# Reading a minibinder interface on a DUF1694 protein

The target is a DUF1694 domain-containing protein from Bacillaceae. Its site combines an exposed strand, a neighbouring helix and a loop near the start of the chain.

Target sequence: MSDDKMDLYLKQGMYGPYETLPEERNFFLGTIRERVLVALTTGQVRQNSVYSIVKEKMQARKNGKLLLNGKIDYSALSKYVKLANDERIEFSIISDLDRSTKIGLVYTADYAVEEEEIYVKDDVFQRSGIIEK

The starting design, an 80-residue minibinder: MRSEEEVREIYEEFRRFLGRVEIVDDDPENKVEFLAFAMEDFFEENLGLDVDREELRDYLRRDPPDKREVFEEFVRRRLA

Modelled complex:
Amino acid sequence: MSDDKMDLYLKQGMYGPYETLPEERNFFLGTIRERVLVALTTGQVRQNSVYSIVKEKMQARKNGKLLLNGKIDYSALSKYVKLANDERIEFSIISDLDRSTKIGLVYTADYAVEEEEIYVKDDVFQRSGIIEK
Amino acid sequence: MRSEEEVREIYEEFRRFLGRVEIVDDDPENKVEFLAFAMEDFFEENLGLDVDREELRDYLRRDPPDKREVFEEFVRRRLA
């Protein structure tokens, strides 16, 4: 079967390698990029201070939901849980993902918002190695 | 020294807090652990109560946990 590699390659090439919604949902803690209002890396969540943009997005859009990476120690998550409670925002601790992700926190809508910029691109972000597509 | 009205308001805030919590995990023990952490944090930060996480964990292993019973055991009696 000299064409077995070609059949596998052609199937992959005809449909093309591309990110699927399941891979994107794993990366963004259950949501998809088009719904994300702001995202922080695990390193950013572990900083001592809350990133103020998270509070700003909650105040601008009260009907969102905070998604937190359950692989992070709760002591680091707790300041964002307090923020969500203070702002009366629902939150979910997400720890059933198939693969690890560099994302530690997402504030998400339940429909497409198409935010042009969702990251805080500081030195901590840069150390994560996330490549925007 | 809390009035009955104050206790009622605290219970309603506790209920609203629980309504905002979701823990997505396949392992029941992980869910109990995260919930105990979140509840301990809520009690300390919002009510000033120092609650034993191990006791919370043991109590939350009941299925389903009763919100009123949790409040009576860990909150109301400590508000006196």

Every structure and outcome here is a computational prediction, and none comes from an assay.

In the starting model, the binder's first strand pairs with target F91 through S95, while its first two helices lie against the target helix carrying Y74, K82 and N85. A script chooses the edits, all of them in the binder. Each mutant is compared with the template, meaning the best design so far, and its edits carry forward only if it becomes the new template.

## Along the paired strands

Would you expect D26->P to help this binder engage the target?

Prediction: No, engagement seems unaffected, and the template stays. Binder D26 sits in a loop near the like-charged target D96. Proline removes that repulsion and rests against D96 in a shifted pose, without an evident net benefit.

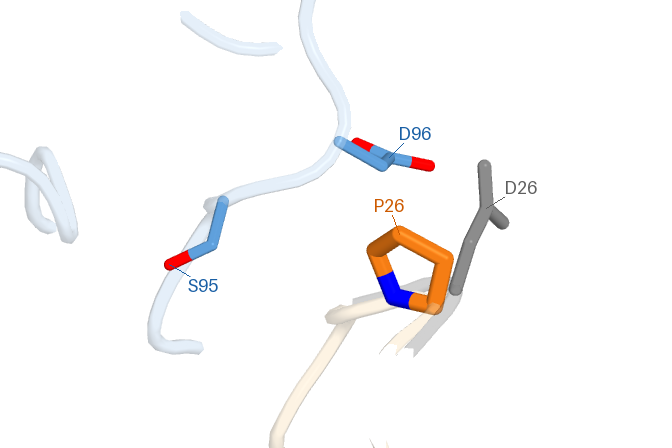
D26->P near target S95 and D96, with the old side chain gray, the new one orange and target residues blue. Here and below, any dashes link polar atoms that lie close in one sampled model; the text follows the consensus of the predictions, so the two can differ.

Is predicted binding impaired by R20->H?

Prediction: Yes, it is impaired. Binder R20, at the end of the first helix, hydrogen-bonds to target N85, lies along R88, I89 and E90, and pairs its backbone with F91. The mutant cannot be placed reliably, perhaps because histidine is too short to span that surface.

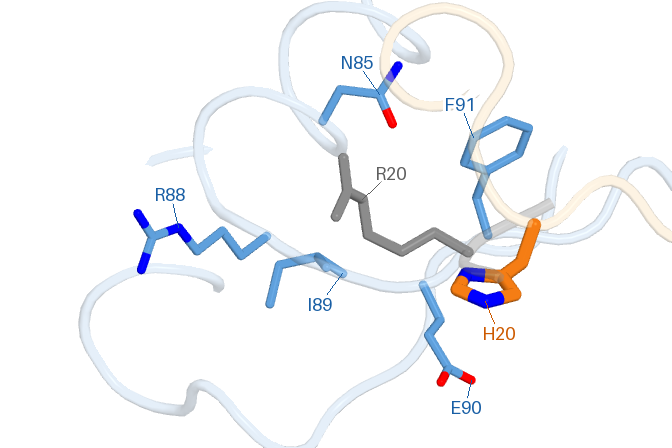
R20->H beside target N85, R88, I89, E90 and F91.

What verdict would you give E13->V with E22->G?

Prediction: Unfavourable; modelled binding goes down. Binder E13, in the first helix, has no steady partner, but strand residue E22 forms a salt bridge with target K65, a hydrogen bond to S92 and backbone bonds with F91 and I93. No dependable pose emerges. Glycine removes the charge and may loosen the strand, though neither edit is tested alone.

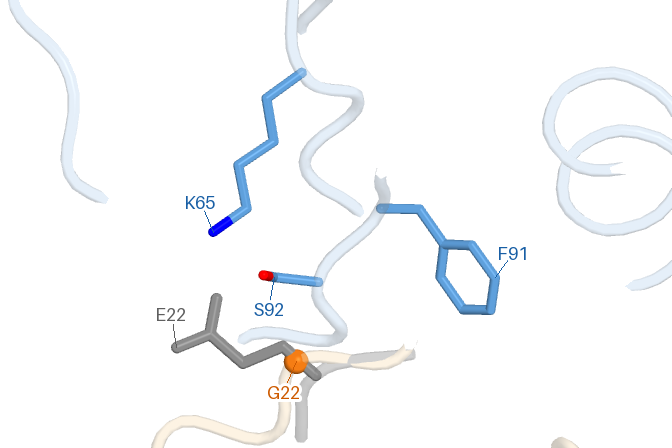
E22->G beside target K65, F91 and S92.

Up, down or flat: how does D26->G affect binding?

Prediction: Down. Glycine removes the charge near target D96, as proline does, yet leaves the binder's position uncertain. The contrast suggests that this loop tolerates losing a charge better than gaining flexibility.

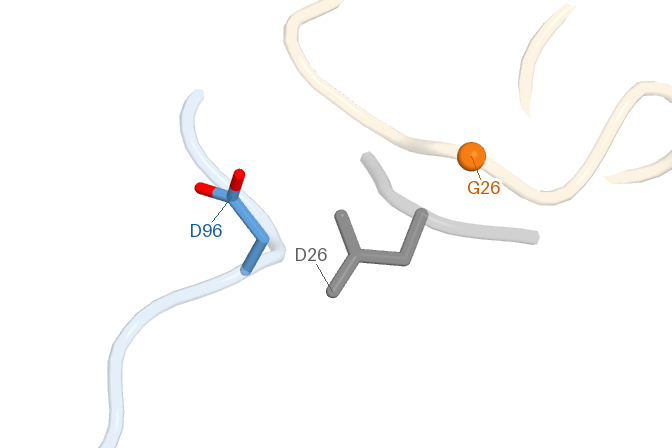
D26->G next to target D96.

Do F17->L, R20->M, V21->W and F34->V together gain affinity?

Prediction: No, they reduce expected affinity. In the template, binder F17 and R20 meet target N85, V21 touches target F91, and F34 in the second helix covers target G70 and I93. All these side chains change at once, and without a trustworthy pose no single cause stands out.

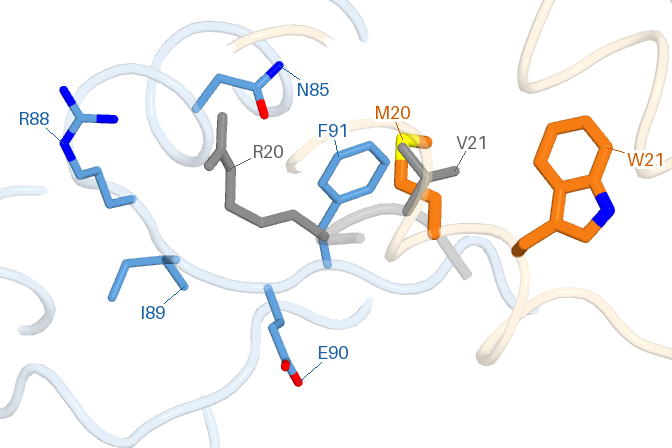
R20->M and V21->W laid onto the earlier pose, near target N85 and R88 through F91.

Would you expect D25->K to help engagement?

Prediction: No, it should hinder it. Binder D25, just past the strand, touches and hydrogen-bonds to target S95. The mutant has no settled placement. Lysine's positive tip cannot accept a hydrogen bond, which may make it a poorer partner for the serine.

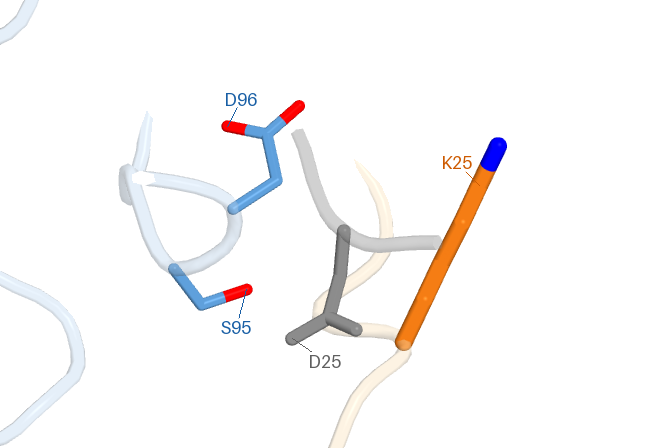
D25->K near target S95 and D96.

Is modelled binding impaired by D25->N with D41->E?

Prediction: Yes, it suffers. Binder D25 bonds to target S95, while D41 in the second helix only grazes target Y74, S78 and K82. The new contacts are unresolved. Alongside the lysine mutant, this hints that position 25 prefers an acid, although D41->E could also be responsible.

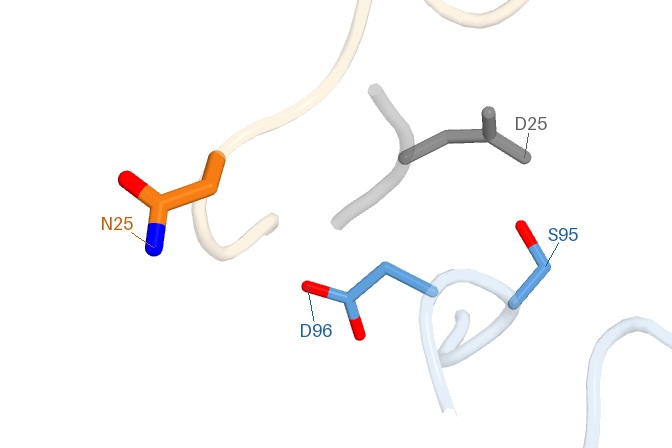
D25->N laid onto the earlier pose, beside target S95 and D96.

What is your verdict on E13->L, F17->W, R20->K and D41->S together?

Prediction: Unfavourable; computed binding falls. Binder E13 and D41 make little contact, whereas F17 and R20 both meet target N85. Lysine keeps arginine's charge but lacks its broad hydrogen-bonding tip. That may matter, but four edits and an uncertain pose leave the cause open.

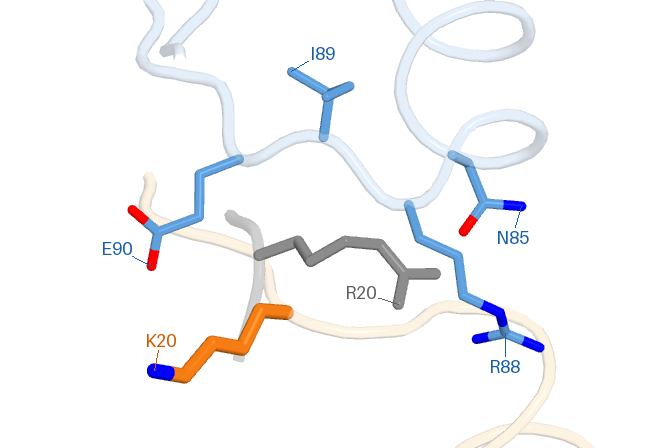
R20->K beside target N85, R88, I89 and E90.

Up, down or flat: where do I23->F and A38->D take binding?

Prediction: Down. Binder I23, on the strand, brushes target I93, and A38, in the second helix, brushes target Y74. The mutant finds no convincing pose. A bulky ring might crowd the strand, or an acid might be costly to bury beside the tyrosine.

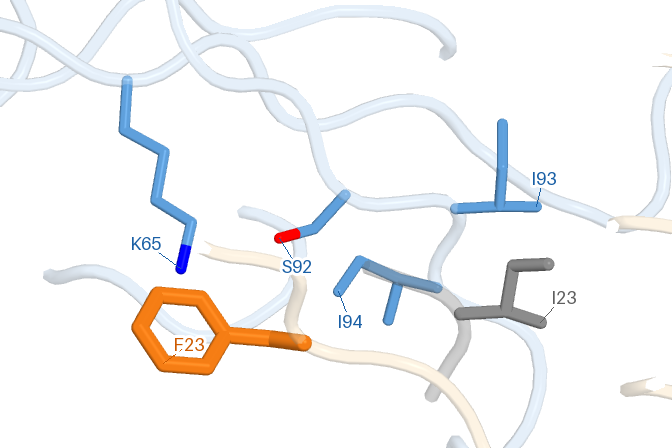
I23->F laid onto the earlier pose, near target K65, S92, I93 and I94.

## Facing target Y74

Is F37->R a gain-of-affinity edit?

Prediction: Yes, expected affinity improves greatly, and this mutant becomes the template. Binder position 37, in the second helix, lies against target Y74 with either side chain. The pose shifts, and binder D26 is no longer close to target D96. Arginine can lay its charged group over an aromatic ring while tolerating water, which may suit this spot, but the contacts alone don't explain so large a gain.

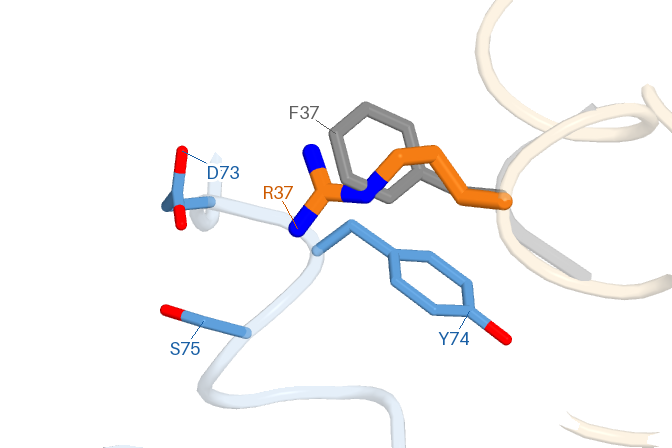
F37->R near target D73, Y74 and S75, with the old binder laid onto the new pose.

## The target's N-terminal loop

Would you expect K31->A to help the binder engage?

Prediction: No, it should hinder engagement. In the template, binder K31 reaches from the second helix to lie against target Y9 and hydrogen-bond to its backbone. Alanine keeps neither contact, which probably accounts for the loss.

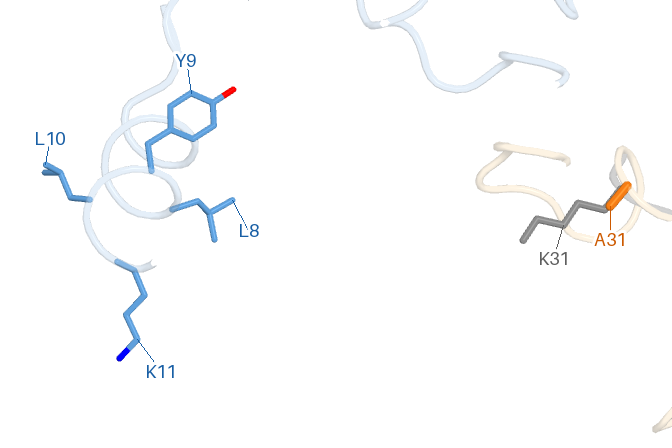
K31->A beside target L8, Y9, L10 and K11.

Is predicted binding impaired by D66->N with K67->Y?

Prediction: Yes, severely. Binder loop residue D66 forms a salt bridge with target K5, despite the nearby acid of target D4. Binder K67, in the fourth helix, touches target D4 and M6 and shares a backbone bond with D4. The mutant cannot be positioned with confidence, suggesting that one or both charges help hold this loop.

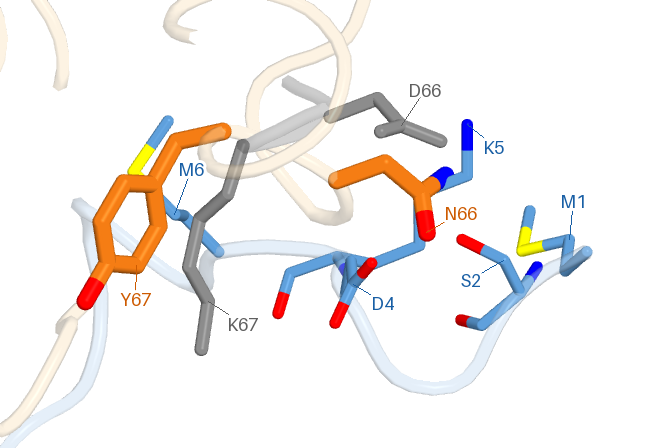
D66->N and K67->Y laid onto the earlier pose, near target D4, K5 and M6.

What verdict would you give K31->D?

Prediction: Unfavourable; modelled binding drops sharply. Aspartate lacks lysine's reach and cannot donate a side-chain hydrogen bond to the backbone of target Y9. No reliable pose remains, so an acid near backbone oxygens is only a plausible reason for faring worse than alanine.

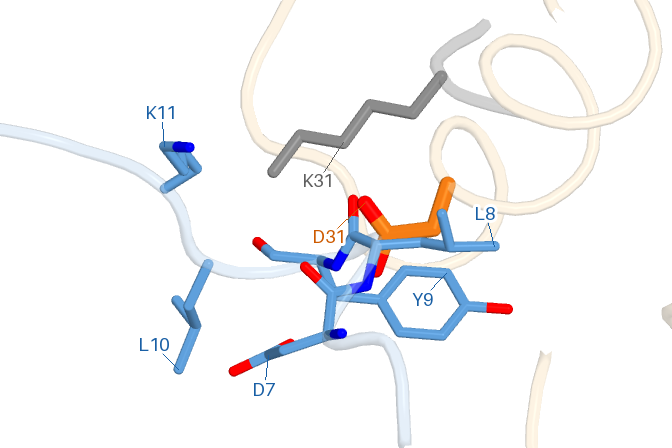
K31->D laid onto the earlier pose, beside target D7 through K11.

Up, down or flat: how does K31->I affect binding?

Prediction: Down, by a lot. Isoleucine loses the contacts with target Y9, the pose moves, and binder F34 leaves target G70. Small, acidic and branched hydrophobic replacements all fall short, suggesting that this position needs lysine's combination of length and a hydrogen-bond donor.

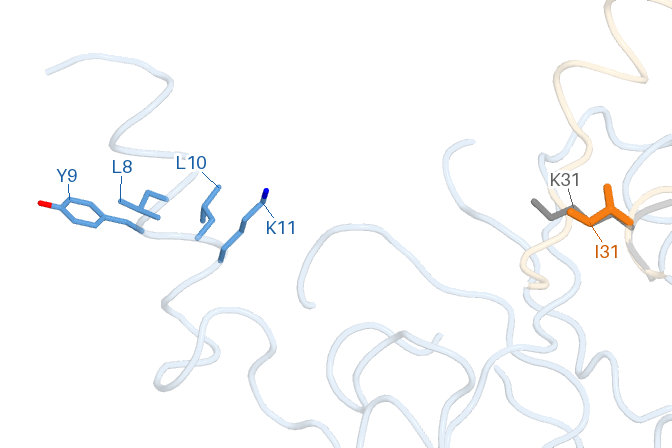
K31->I beside target L8, Y9, L10 and K11.

## Across the target's helix and strand

Is A38->V a gain-of-affinity edit?

Prediction: Yes, computed affinity improves, and V38 joins R37 in the template. Where alanine only skims target Y74, valine reaches Y74, V81 and F91, apparently filling a hydrophobic hollow. That would also fit the earlier loss with aspartate here, though that mutant has a second edit. Binder D41 gains contact with target Y74 too. In exchange, binder I23 eases off target I93, D25 loses its hydrogen bond to target S95, and D26 again approaches target D96.

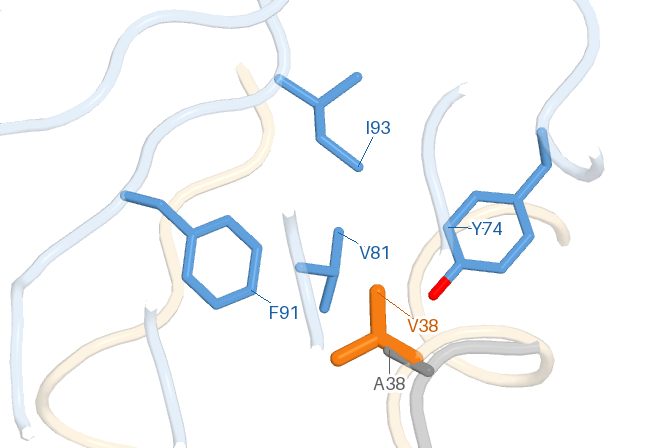
A38->V among target Y74, V81, F91 and I93.

Would you expect F42->Y with E45->D to help engagement?

Prediction: Yes, it should help, and both edits enter the template. In the second helix, binder E45 has by now only a glancing contact with target K82, whereas the shorter D45 sits against it in a salt bridge. Binder position 42 goes from brushing target N85 to having no steady partner. The salt bridge is a tempting explanation, but the edits are not separated, and binder D41, L60 and P64 lose packing with target Y74, M6 and K5, respectively.

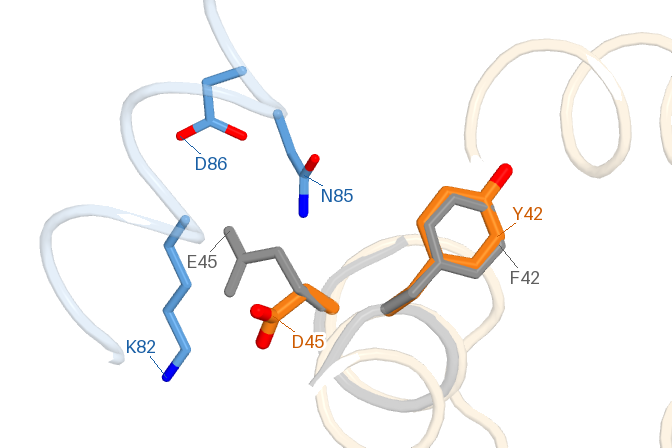
E45->D and F42->Y near target K82, N85 and D86.

Is modelled binding impaired by V24->Q with D41->N?

Prediction: No, it is preserved, and the template stays. Binder Q24 keeps the backbone bonds to target I93, S95 and D96 and still touches I94, so this strand position may work largely through its backbone. Binder N41 gives up a hydrogen bond to target Y74. As the pose shifts, binder F17 gains target F91, while F34 and V38 lose target Y74 and V81, respectively.

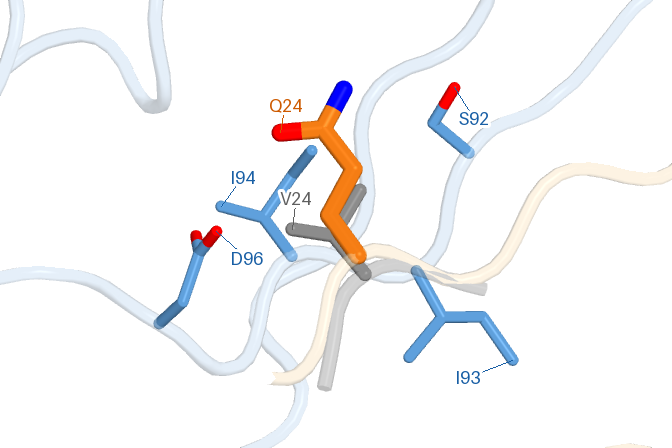
V24->Q beside target S92, I93, I94 and D96.

What verdict would you give I23->A?

Prediction: Unfavourable; expected binding goes down. Both side chains only graze target I93, so that contact explains little. The pose moves, with binder V24 gaining target D96 and binder F34 losing target G70. Isoleucine favours strand structure and may help keep this segment in place.

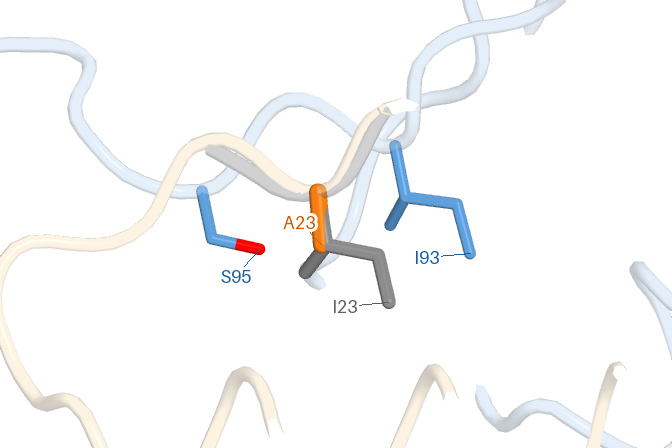
I23->A near target I93 and S95.

Up, down or flat: how do D25->E, N30->H, F34->V and D41->N together affect binding?

Prediction: Up, and all four carry forward. Binder E25 keeps both the acid and the hydrogen bond to target S95. In the second helix, H30 newly brushes target G70 and S95, V34 keeps target I93 but gives up G70 and Y74, and N41 loses its hydrogen bond to Y74. Elsewhere, binder F17, E22 and V24 gain packing with target F91, K11 and D96, respectively. Binder D26 moves away from target D96, and V38 leaves target V81 and F91. No edit can take the credit alone, especially as F34->V and D41->N also appear in mutants that bring no gain.

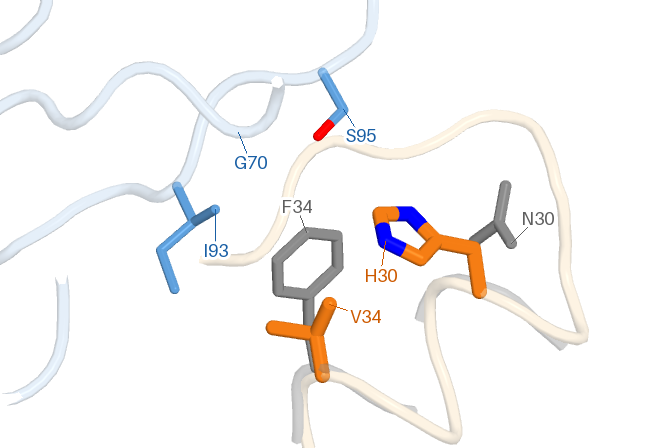
F34->V and N30->H near target G70, I93 and S95, with the old binder laid onto the new pose.

## The whole interface

The best design carries D25->E, N30->H, F34->V, F37->R, A38->V, D41->N, F42->Y and E45->D. It is predicted to bind far better than the starting design, with a confidently modelled interface.

Its sequence: MRSEEEVREIYEEFRRFLGRVEIVEDDPEHKVEVLARVMENYFEDNLGLDVDREELRDYLRRDPPDKREVFEEFVRRRLA

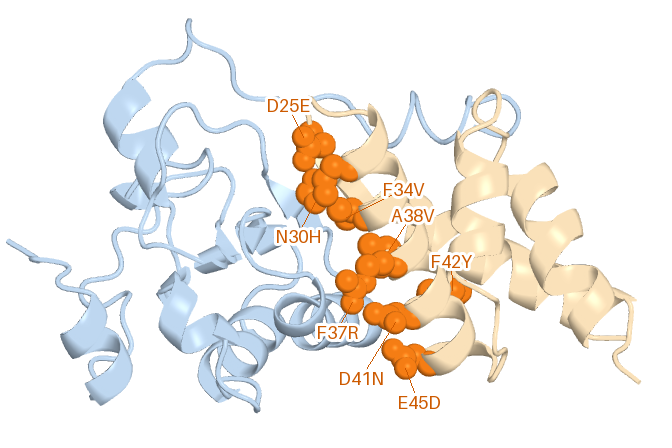
The final complex, with the target pale blue, the binder pale orange and side chains that differ from the start as orange spheres.

The predictions favour a binder strand paired with target F91 through S95. Around it, they favour arginine at binder position 20 reaching target N85, isoleucine at 23, an acid at 25 facing target S95 and, less certainly, glutamate at 22 facing target K65.

Against target Y74, the clearest preferences are arginine at binder position 37 and a compact hydrophobe, valine, at 38. Binder Y42 and D45 are supported only as a pair: in the final model Y42 touches target N85, while the D45 salt bridge no longer appears. On the N-terminal loop, the predictions favour binder K31 against target Y9 and the charged binder pair D66 and K67.

They disfavour replacing K31 with alanine, aspartate or isoleucine, and placing histidine at 20, alanine at 23, lysine at 25 or glycine at 26. Glycine at 22 and an acid at 38 also look worth avoiding, though that evidence comes only from combined edits.